The binder covered one continuous face of the target, made of a nonpolar stretch near the N-terminus, a neighboring helix rich in acidic residues, and a small greasy spot on a later helix. The target was an addiction module antidote protein of the HigA family, the antitoxin half of a bacterial toxin–antitoxin pair. The binder was a nanobody, a single antibody domain that makes most of its contacts through three loops (CDR1, CDR2 and CDR3).

Structures and outcomes alike were computed, with the effect of each swap read from how favorable the predicted interface looked; nothing was measured.

Target sequence: MTDFTTFETPAPHPGEHLREDYLPDYGLTAGALARAMGLKDRTRIERLIREKQPVTADTALRLARVFGTSADFWINLQTTHDLSKAAIAARDDLAKIQPLAPR

Starting nanobody: QVQLVESGGGSVQAGGSLRLSCAASGNTSIIYSMGWFRQGPGKEREGVASIWLKKGYIYYTDSVKGRFTISQDNAKNTIYLQMNSLKPEDTAMYFCAGARRGQLGYLNVEDYAYWGRGTQVTVSS

Residues are numbered sequentially along each chain, not by an antibody scheme.

In the starting model, CDR2 lay over the acidic helix and the nonpolar stretch. Binder Lys54 and Lys55 formed salt bridges with target Asp21 and Glu20, while binder Tyr57 and Tyr59 reached target Pro12, Glu16 and Phe7. From CDR3, binder Arg101 paired with target Asp25, Leu104 sat against target Phe73, Asn76 and Leu77, and Tyr106 covered target Phe7, Ala11, Pro12 and Thr80. Each mutant below was compared with the incumbent, the best design up to that point.

## Mutant 1: Lys54→Arg

Binder Lys54, in CDR2, made a salt bridge with target Asp21. The swap kept the positive charge but brought a larger side chain.

Predicted affinity increased by a large margin, and Arg54 was carried forward. It now formed salt bridges with both Asp21 and Asp25 of the target and lay against Asp21. Binder Tyr32 also came into contact with Asp21, and the Asn108 side chain hydrogen-bonded to the backbone of target Met1. Arginine's longer, charged side chain probably suited this pair of acids better than lysine's.

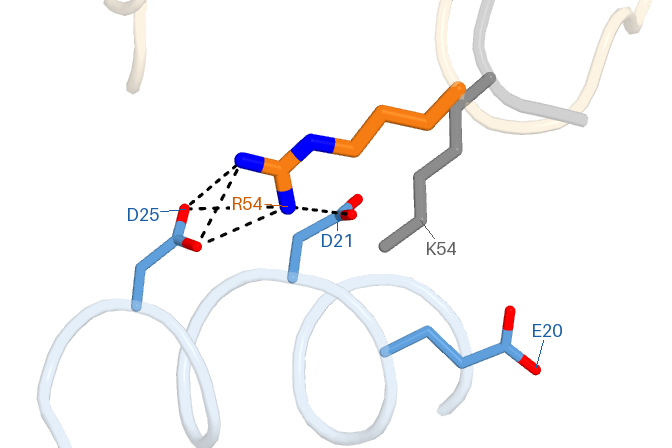
Binder Lys54→Arg, shown with target Glu20, Asp21 and Asp25; old side chain gray, new one orange, target residues blue. Throughout, dashed lines are the polar contacts of just the one model drawn; the text follows the consensus of the predictions, so the two can differ.

## Mutant 2: Gln103→Gly

Binder Gln103, in CDR3, only grazed target Phe73. This swap removed its side chain.

The mutant was a much poorer predicted binder, so the incumbent stayed. Gly103 still grazed Phe73, but the hydrogen bond from the backbone of neighboring Gly102 to target Tyr22 was gone. Glycine is very flexible and may have loosened the loop, though the direct contacts at 103 did not explain so large a drop.

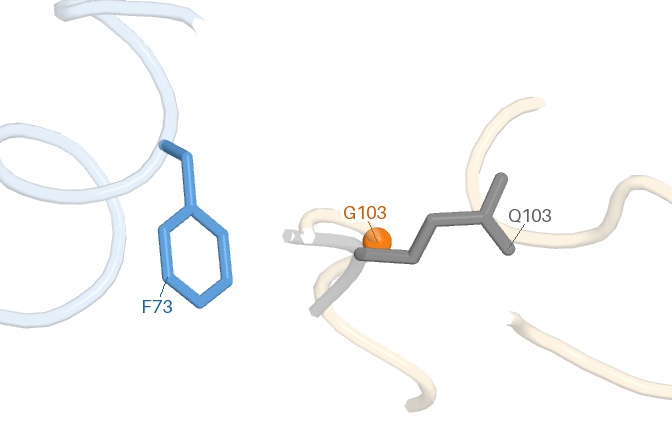
Binder Gln103→Gly, shown with target Phe73.

## Mutant 3: Gln103→Gly/Leu107→Gly

The same swap at 103 was joined by a second one in CDR3, at Leu107, which had no lasting contact with the target.

Computed binding went down steeply, and neither swap was kept. The model gave no trustworthy placement for either glycine, so there were no new contacts to interpret. Gln103→Gly had already been costly alone; what Leu107→Gly added could not be told.

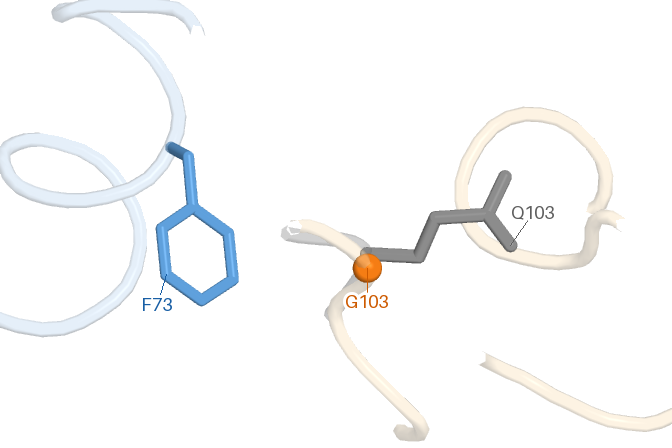
The Gln103→Gly part of the double swap, shown with target Phe73.

## Mutant 4: Leu107→Gly/Glu110→Asn

Here Leu107→Gly was paired with a swap at Glu110, also in CDR3. Neither original side chain held a steady contact with the target.

Predicted affinity fell, plainly but less drastically, and the incumbent remained. Gly107 gained a backbone-to-backbone hydrogen bond with target Met1, and binder Lys65 gained a salt bridge with target Glu8. Against that, the Gly102 backbone lost its bond to Tyr22 and Asn108 lost its bond to the Met1 backbone. This mixed exchange did not settle the cause, nor which swap was responsible.

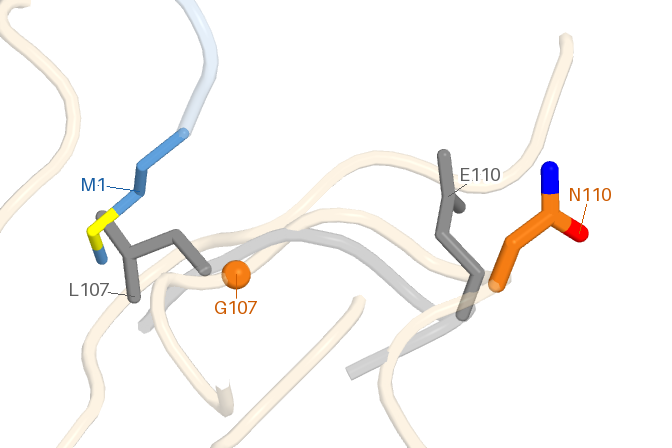
Binder Leu107→Gly/Glu110→Asn, shown with target Met1.

## Mutant 5: Gly102→Ala/Tyr106→Lys

Both positions were in CDR3. The Gly102 backbone hydrogen-bonded to target Tyr22, and the Tyr106 ring rested on target Ala11 and Thr80.

This was a far poorer predicted binder, and the incumbent was unchanged. Neither new residue could be placed with confidence. Trading an aromatic ring for a charged chain beside nonpolar Ala11 probably did not help, but the two swaps could not be separated.

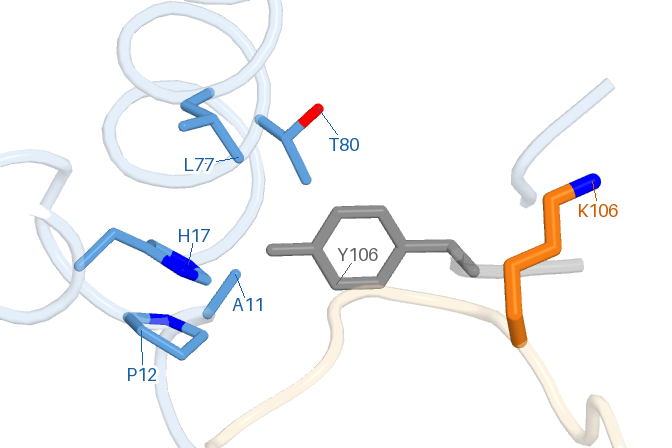
The Tyr106→Lys part of the double swap, shown with target Ala11, Pro12, His17, Leu77 and Thr80.

## Mutant 6: Lys55→Leu/Leu107→Gly

Binder Lys55, in CDR2, made salt bridges with target Glu16 and Glu20. Leu107, in CDR3, still had no steady contact.

Predicted affinity rose sharply, and both swaps entered the incumbent. Leu55 gave up the salt bridges but settled against Pro12, Glu16, His17 and Glu20. Nearby, binder Tyr57 left Glu16 for Phe7 and Thr9, hydrogen-bonding to the Thr9 backbone. Gly107 touched nothing steadily. Leucine's nonpolar side chain probably suited the surface around Pro12 and His17, although this mutant alone could not divide the credit.

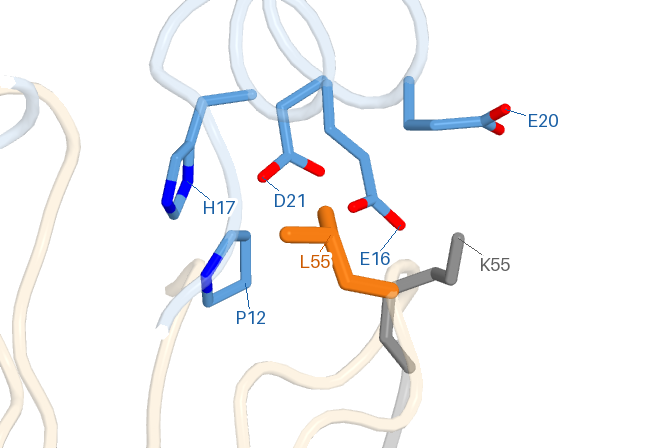
The Lys55→Leu part of the double swap, shown with target Pro12, Glu16, His17, Glu20 and Asp21.

## Mutant 7: Leu104→Val/Asn108→Phe

Binder Leu104 packed against target Asn76 and Leu77, while Asn108 just brushed target Thr2. Both were in CDR3.

Computed binding dropped by a wide margin, and the incumbent held. Neither replacement had a dependable position in the model. Valine is smaller than leucine and may have filled the space near Leu77 less well, but the phenylalanine could equally have been to blame.

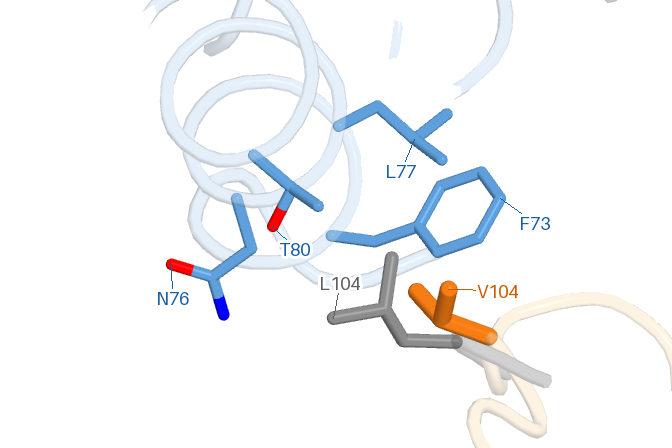
The Leu104→Val part of the double swap, shown with target Phe73, Asn76, Leu77 and Thr80.

## Mutant 8: Tyr32→Gln/Tyr106→Lys

Binder Tyr32, in CDR1, lay against target Asp21, Tyr22 and Asp25 and hydrogen-bonded to Asp25. Tyr106, in CDR3, covered Phe7, Ala11 and Thr80.

The outcome was a poorer predicted binder, and neither swap was adopted. Gln32 kept only a hydrogen bond, now to Tyr22. Lys106 bonded to Thr80 and lay against Phe4, but lost Phe7 and Ala11. Replacing two aromatic rings with polar chains probably cost packing, with the shares unknown.

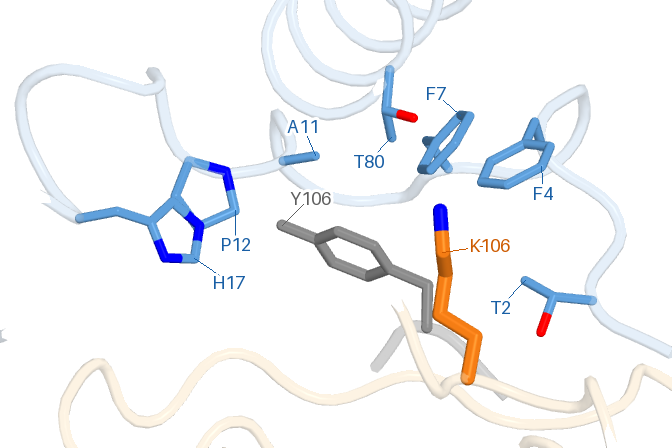
The Tyr106→Lys part of the double swap, shown with target Thr2, Phe4, Phe7, Ala11, Pro12, His17 and Thr80.

## Mutant 9: Tyr57→Lys/Tyr59→Glu

These CDR2 tyrosines sat side by side on the nonpolar stretch. Tyr57 covered target Phe7, Thr9, Pro10, Ala11 and Pro12 and hydrogen-bonded to the Thr9 backbone. Tyr59 packed on Phe7 and Thr6, with a hydrogen bond to Thr6.

Predicted affinity decreased greatly, leaving the incumbent in place. Lys57 kept only Pro12, and Glu59 only Phe7. Charged chains were probably poor substitutes for aromatic rings on this greasy surface, but the pair did not show which loss mattered more.

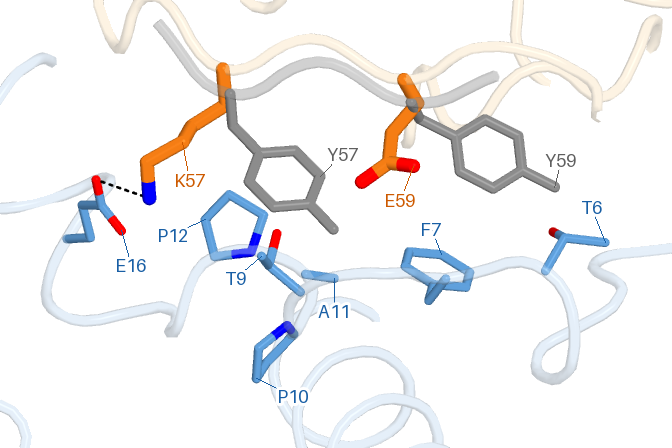
Binder Tyr57→Lys/Tyr59→Glu, shown with target Thr6, Phe7, Thr9, Pro10, Ala11, Pro12 and Glu16.

## Mutant 10: Ser29→Lys

Binder Ser29, in CDR1, sat at the margin of the interface, just within reach of target Asp25. The swap introduced a positive charge.

Computed binding was essentially unchanged, and the incumbent was retained. Lys29 still only skimmed Asp25, and binder Arg101 gained a hydrogen bond to the backbone of target Phe67. The new charge probably sat too far out to form a firm pairing.

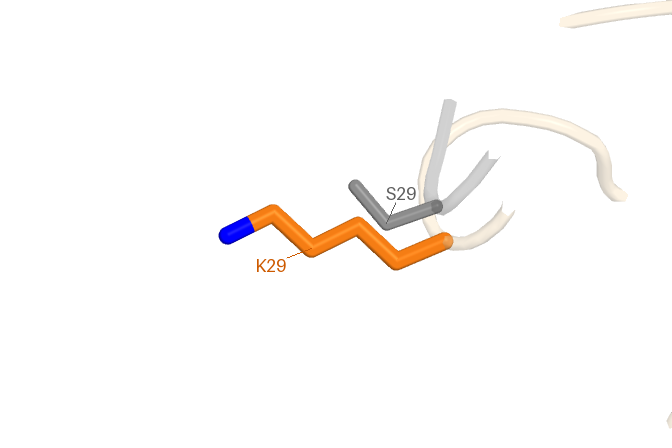
Binder Ser29→Lys; no target residue is close enough to be drawn.

## Mutant 11: Tyr32→His/Tyr57→Gly

This mutant changed the CDR1 tyrosine near Asp21, Tyr22 and Asp25 together with the CDR2 tyrosine spanning Phe7 to Pro12.

It was a far poorer predicted binder, and both swaps were dropped. His32 kept a marginal touch on Asp21, while Gly57 had no steady contact. Binder Arg101 moved onto Asp25, and Leu104 onto Phe73, without making up the difference. With no side chain, glycine could not cover the nonpolar stretch, a likely part of the loss.

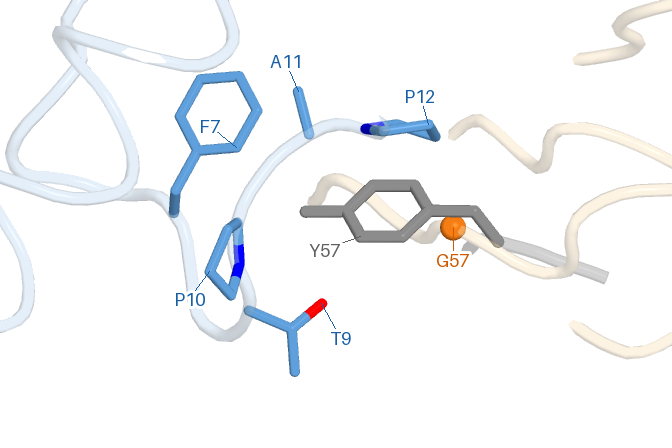
The Tyr57→Gly part of the double swap, shown with target Phe7, Thr9, Pro10, Ala11 and Pro12.

## Mutant 12: Gln103→Arg

Position 103 still grazed target Phe73. This time the CDR3 glutamine gave way to a larger, positively charged residue.

Predicted affinity went down, plainly though not drastically, so glutamine stayed. Arg103 grazed Phe73 much as before. Elsewhere, Tyr32 no longer packed on Tyr22 or Asp25, and the Gly102 backbone lost its bond to Tyr22. The contacts at 103 itself did not explain the result.

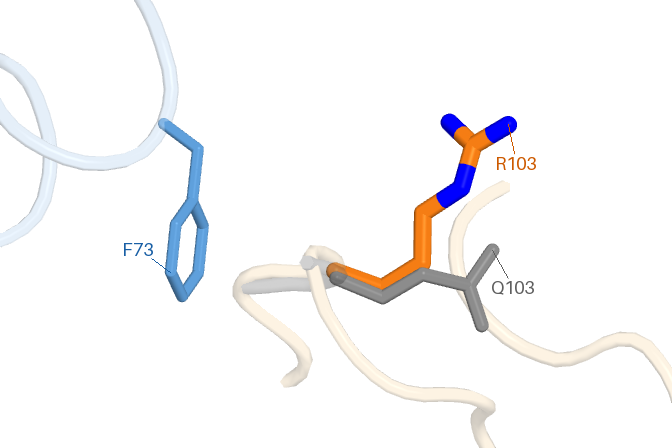
Binder Gln103→Arg, shown with target Phe73.

## Mutant 13: Leu55→Ser

This was a single swap at CDR2 Leu55, which packed on target Pro12, Glu16, His17 and Glu20.

Computed binding fell heavily, and Leu55 was kept. Ser55 made one hydrogen bond, to Glu16, and lost all the packing. A small polar side chain probably could not replace leucine's nonpolar contact area.

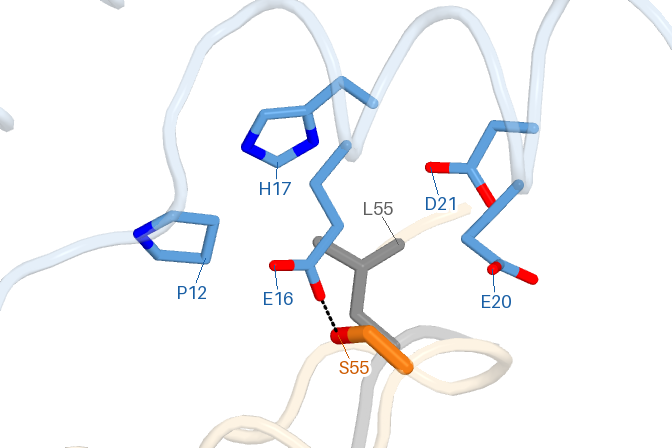
Binder Leu55→Ser, shown with target Pro12, Glu16, His17, Glu20 and Asp21.

## Mutant 14: Tyr57→Met

Tyr57 was now tested alone, with a nonpolar replacement that has no ring. The tyrosine covered Phe7 through Pro12 and hydrogen-bonded to the Thr9 backbone.

The mutant was a much poorer predicted binder, and the incumbent stood. Met57 stayed on Pro10, Ala11 and Pro12 but lost Phe7, Thr9 and the hydrogen bond. Nonpolar character alone was apparently not enough; the ring and hydroxyl of tyrosine probably both contributed.

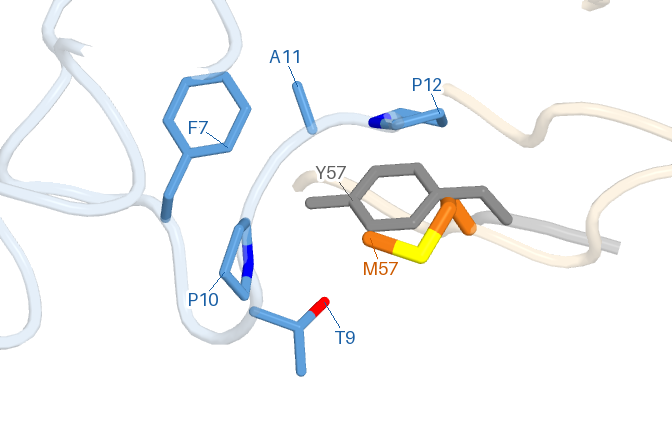
Binder Tyr57→Met, shown with target Phe7, Thr9, Pro10, Ala11 and Pro12.

## Mutant 15: Tyr32→Ala/Arg54→Lys

Tyr32 packed on Asp21, Tyr22 and Asp25, and Arg54 made salt bridges with Asp21 and Asp25. The double swap trimmed the first and returned the second to lysine.

Predicted affinity barely moved, and the incumbent was not replaced. Ala32 touched nothing steadily, and Lys54 packed on Asp21 without a salt bridge. Binder Arg101, however, formed a salt bridge with Asp21 and packed on Asp25, which may have compensated by keeping positive charge beside the acids.

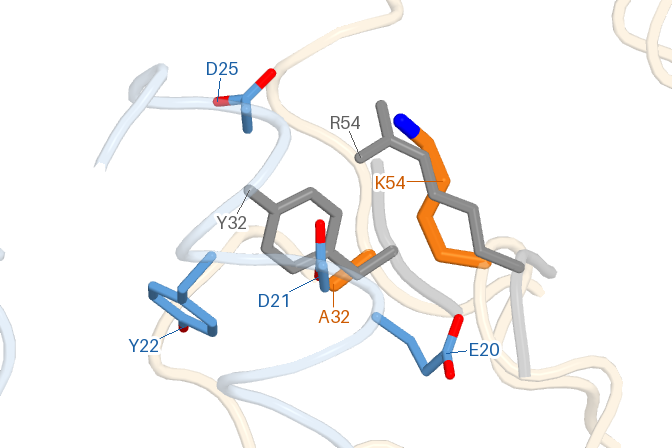
Binder Tyr32→Ala/Arg54→Lys, shown with target Glu20, Asp21, Tyr22 and Asp25.

## Mutant 16: Leu55→Gly/Tyr59→Val

Leu55 packed on Pro12, Glu16, His17 and Glu20, while Tyr59 contacted Thr6 and Phe7. Both CDR2 side chains were cut back.

Predicted affinity fell a long way, and neither swap survived. Gly55 had no steady contact, and Val59 held Phe7 but lost Thr6. Arg54 gained a hydrogen bond to the Glu20 backbone, without rescuing the design. Losing the leucine side chain was a likely contributor; the share due to Val59 stayed unknown.

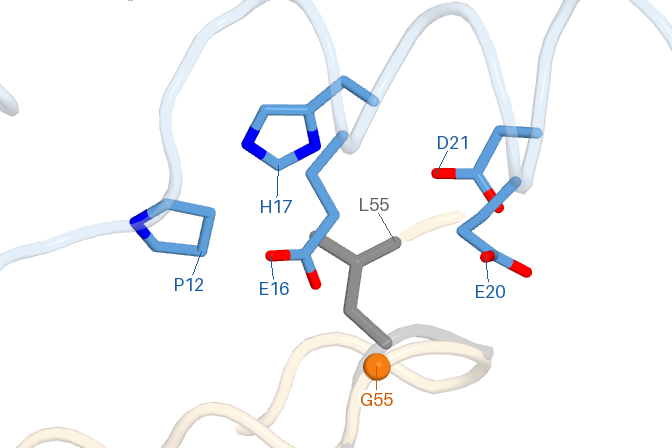
The Leu55→Gly part of the double swap, shown with target Pro12, Glu16, His17, Glu20 and Asp21.

## Mutant 17: Leu104→Ile

The last swap exchanged CDR3 Leu104, which packed on Asn76 and Leu77, for a residue of equal size but different branching.

It was a poorer predicted binder, by a plain margin. Ile104 touched Phe73 as well as Asn76 and Leu77, and Arg101 gained a hydrogen bond to Tyr26. The contacts therefore did not explain the decline; a less suitable side-chain shape is one possibility.

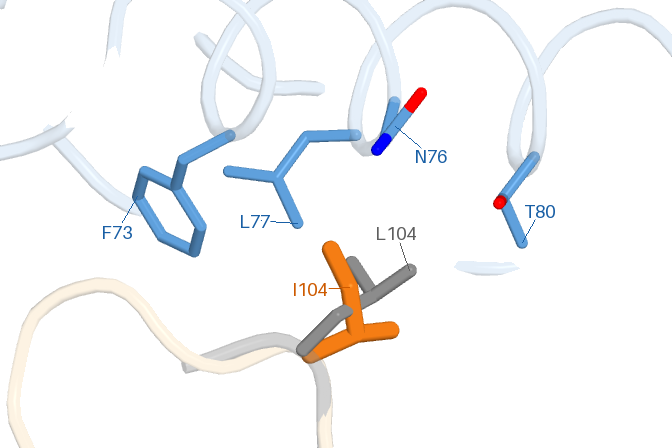
Binder Leu104→Ile, shown with target Phe73, Asn76, Leu77 and Thr80.

## The final design

The overall best was the design from mutant 6, carrying Lys54→Arg, Lys55→Leu and Leu107→Gly. Its predicted affinity was far above that of the start.

Final nanobody: QVQLVESGGGSVQAGGSLRLSCAASGNTSIIYSMGWFRQGPGKEREGVASIWLRLGYIYYTDSVKGRFTISQDNAKNTIYLQMNSLKPEDTAMYFCAGARRGQLGYGNVEDYAYWGRGTQVTVSS

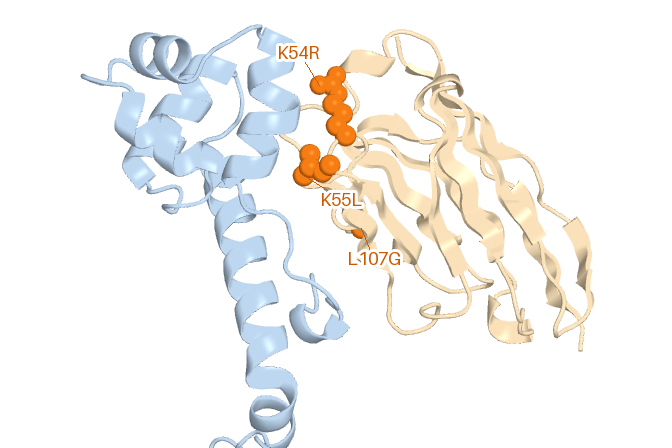
The whole final complex, target pale blue and binder pale orange, with the side chains that differ from the start as orange spheres.

## What this target wants from a binder

The predictions favored a nonpolar side chain at binder position 55, against target Pro12 and His17. Leucine did well there, and serine alone cost a great deal. At 57 they favored tyrosine, which spans Phe7 to Pro12 and bonds to the Thr9 backbone; even methionine was a poor stand-in. Leucine was also preferred at 104, near Asn76 and Leu77, over the closely related isoleucine.

Target Asp21 and Asp25 called for positive charge. Arg54 gave a large predicted gain at first, yet returning to lysine alongside Tyr32→Ala cost almost nothing, so neither Arg54 nor Tyr32 looked indispensable in the later design. Extra charge at the margin, as at 29, brought nothing.

Gln103 was best left alone: glycine and arginine both hurt, for reasons the contacts did not show. Tyr106 and Tyr59 probably prefer to stay aromatic, but each was changed only alongside another residue. Gly107 was tolerated in the best design, though its own effect was never isolated. The main things to avoid are charged, small polar or missing side chains over the nonpolar stretch.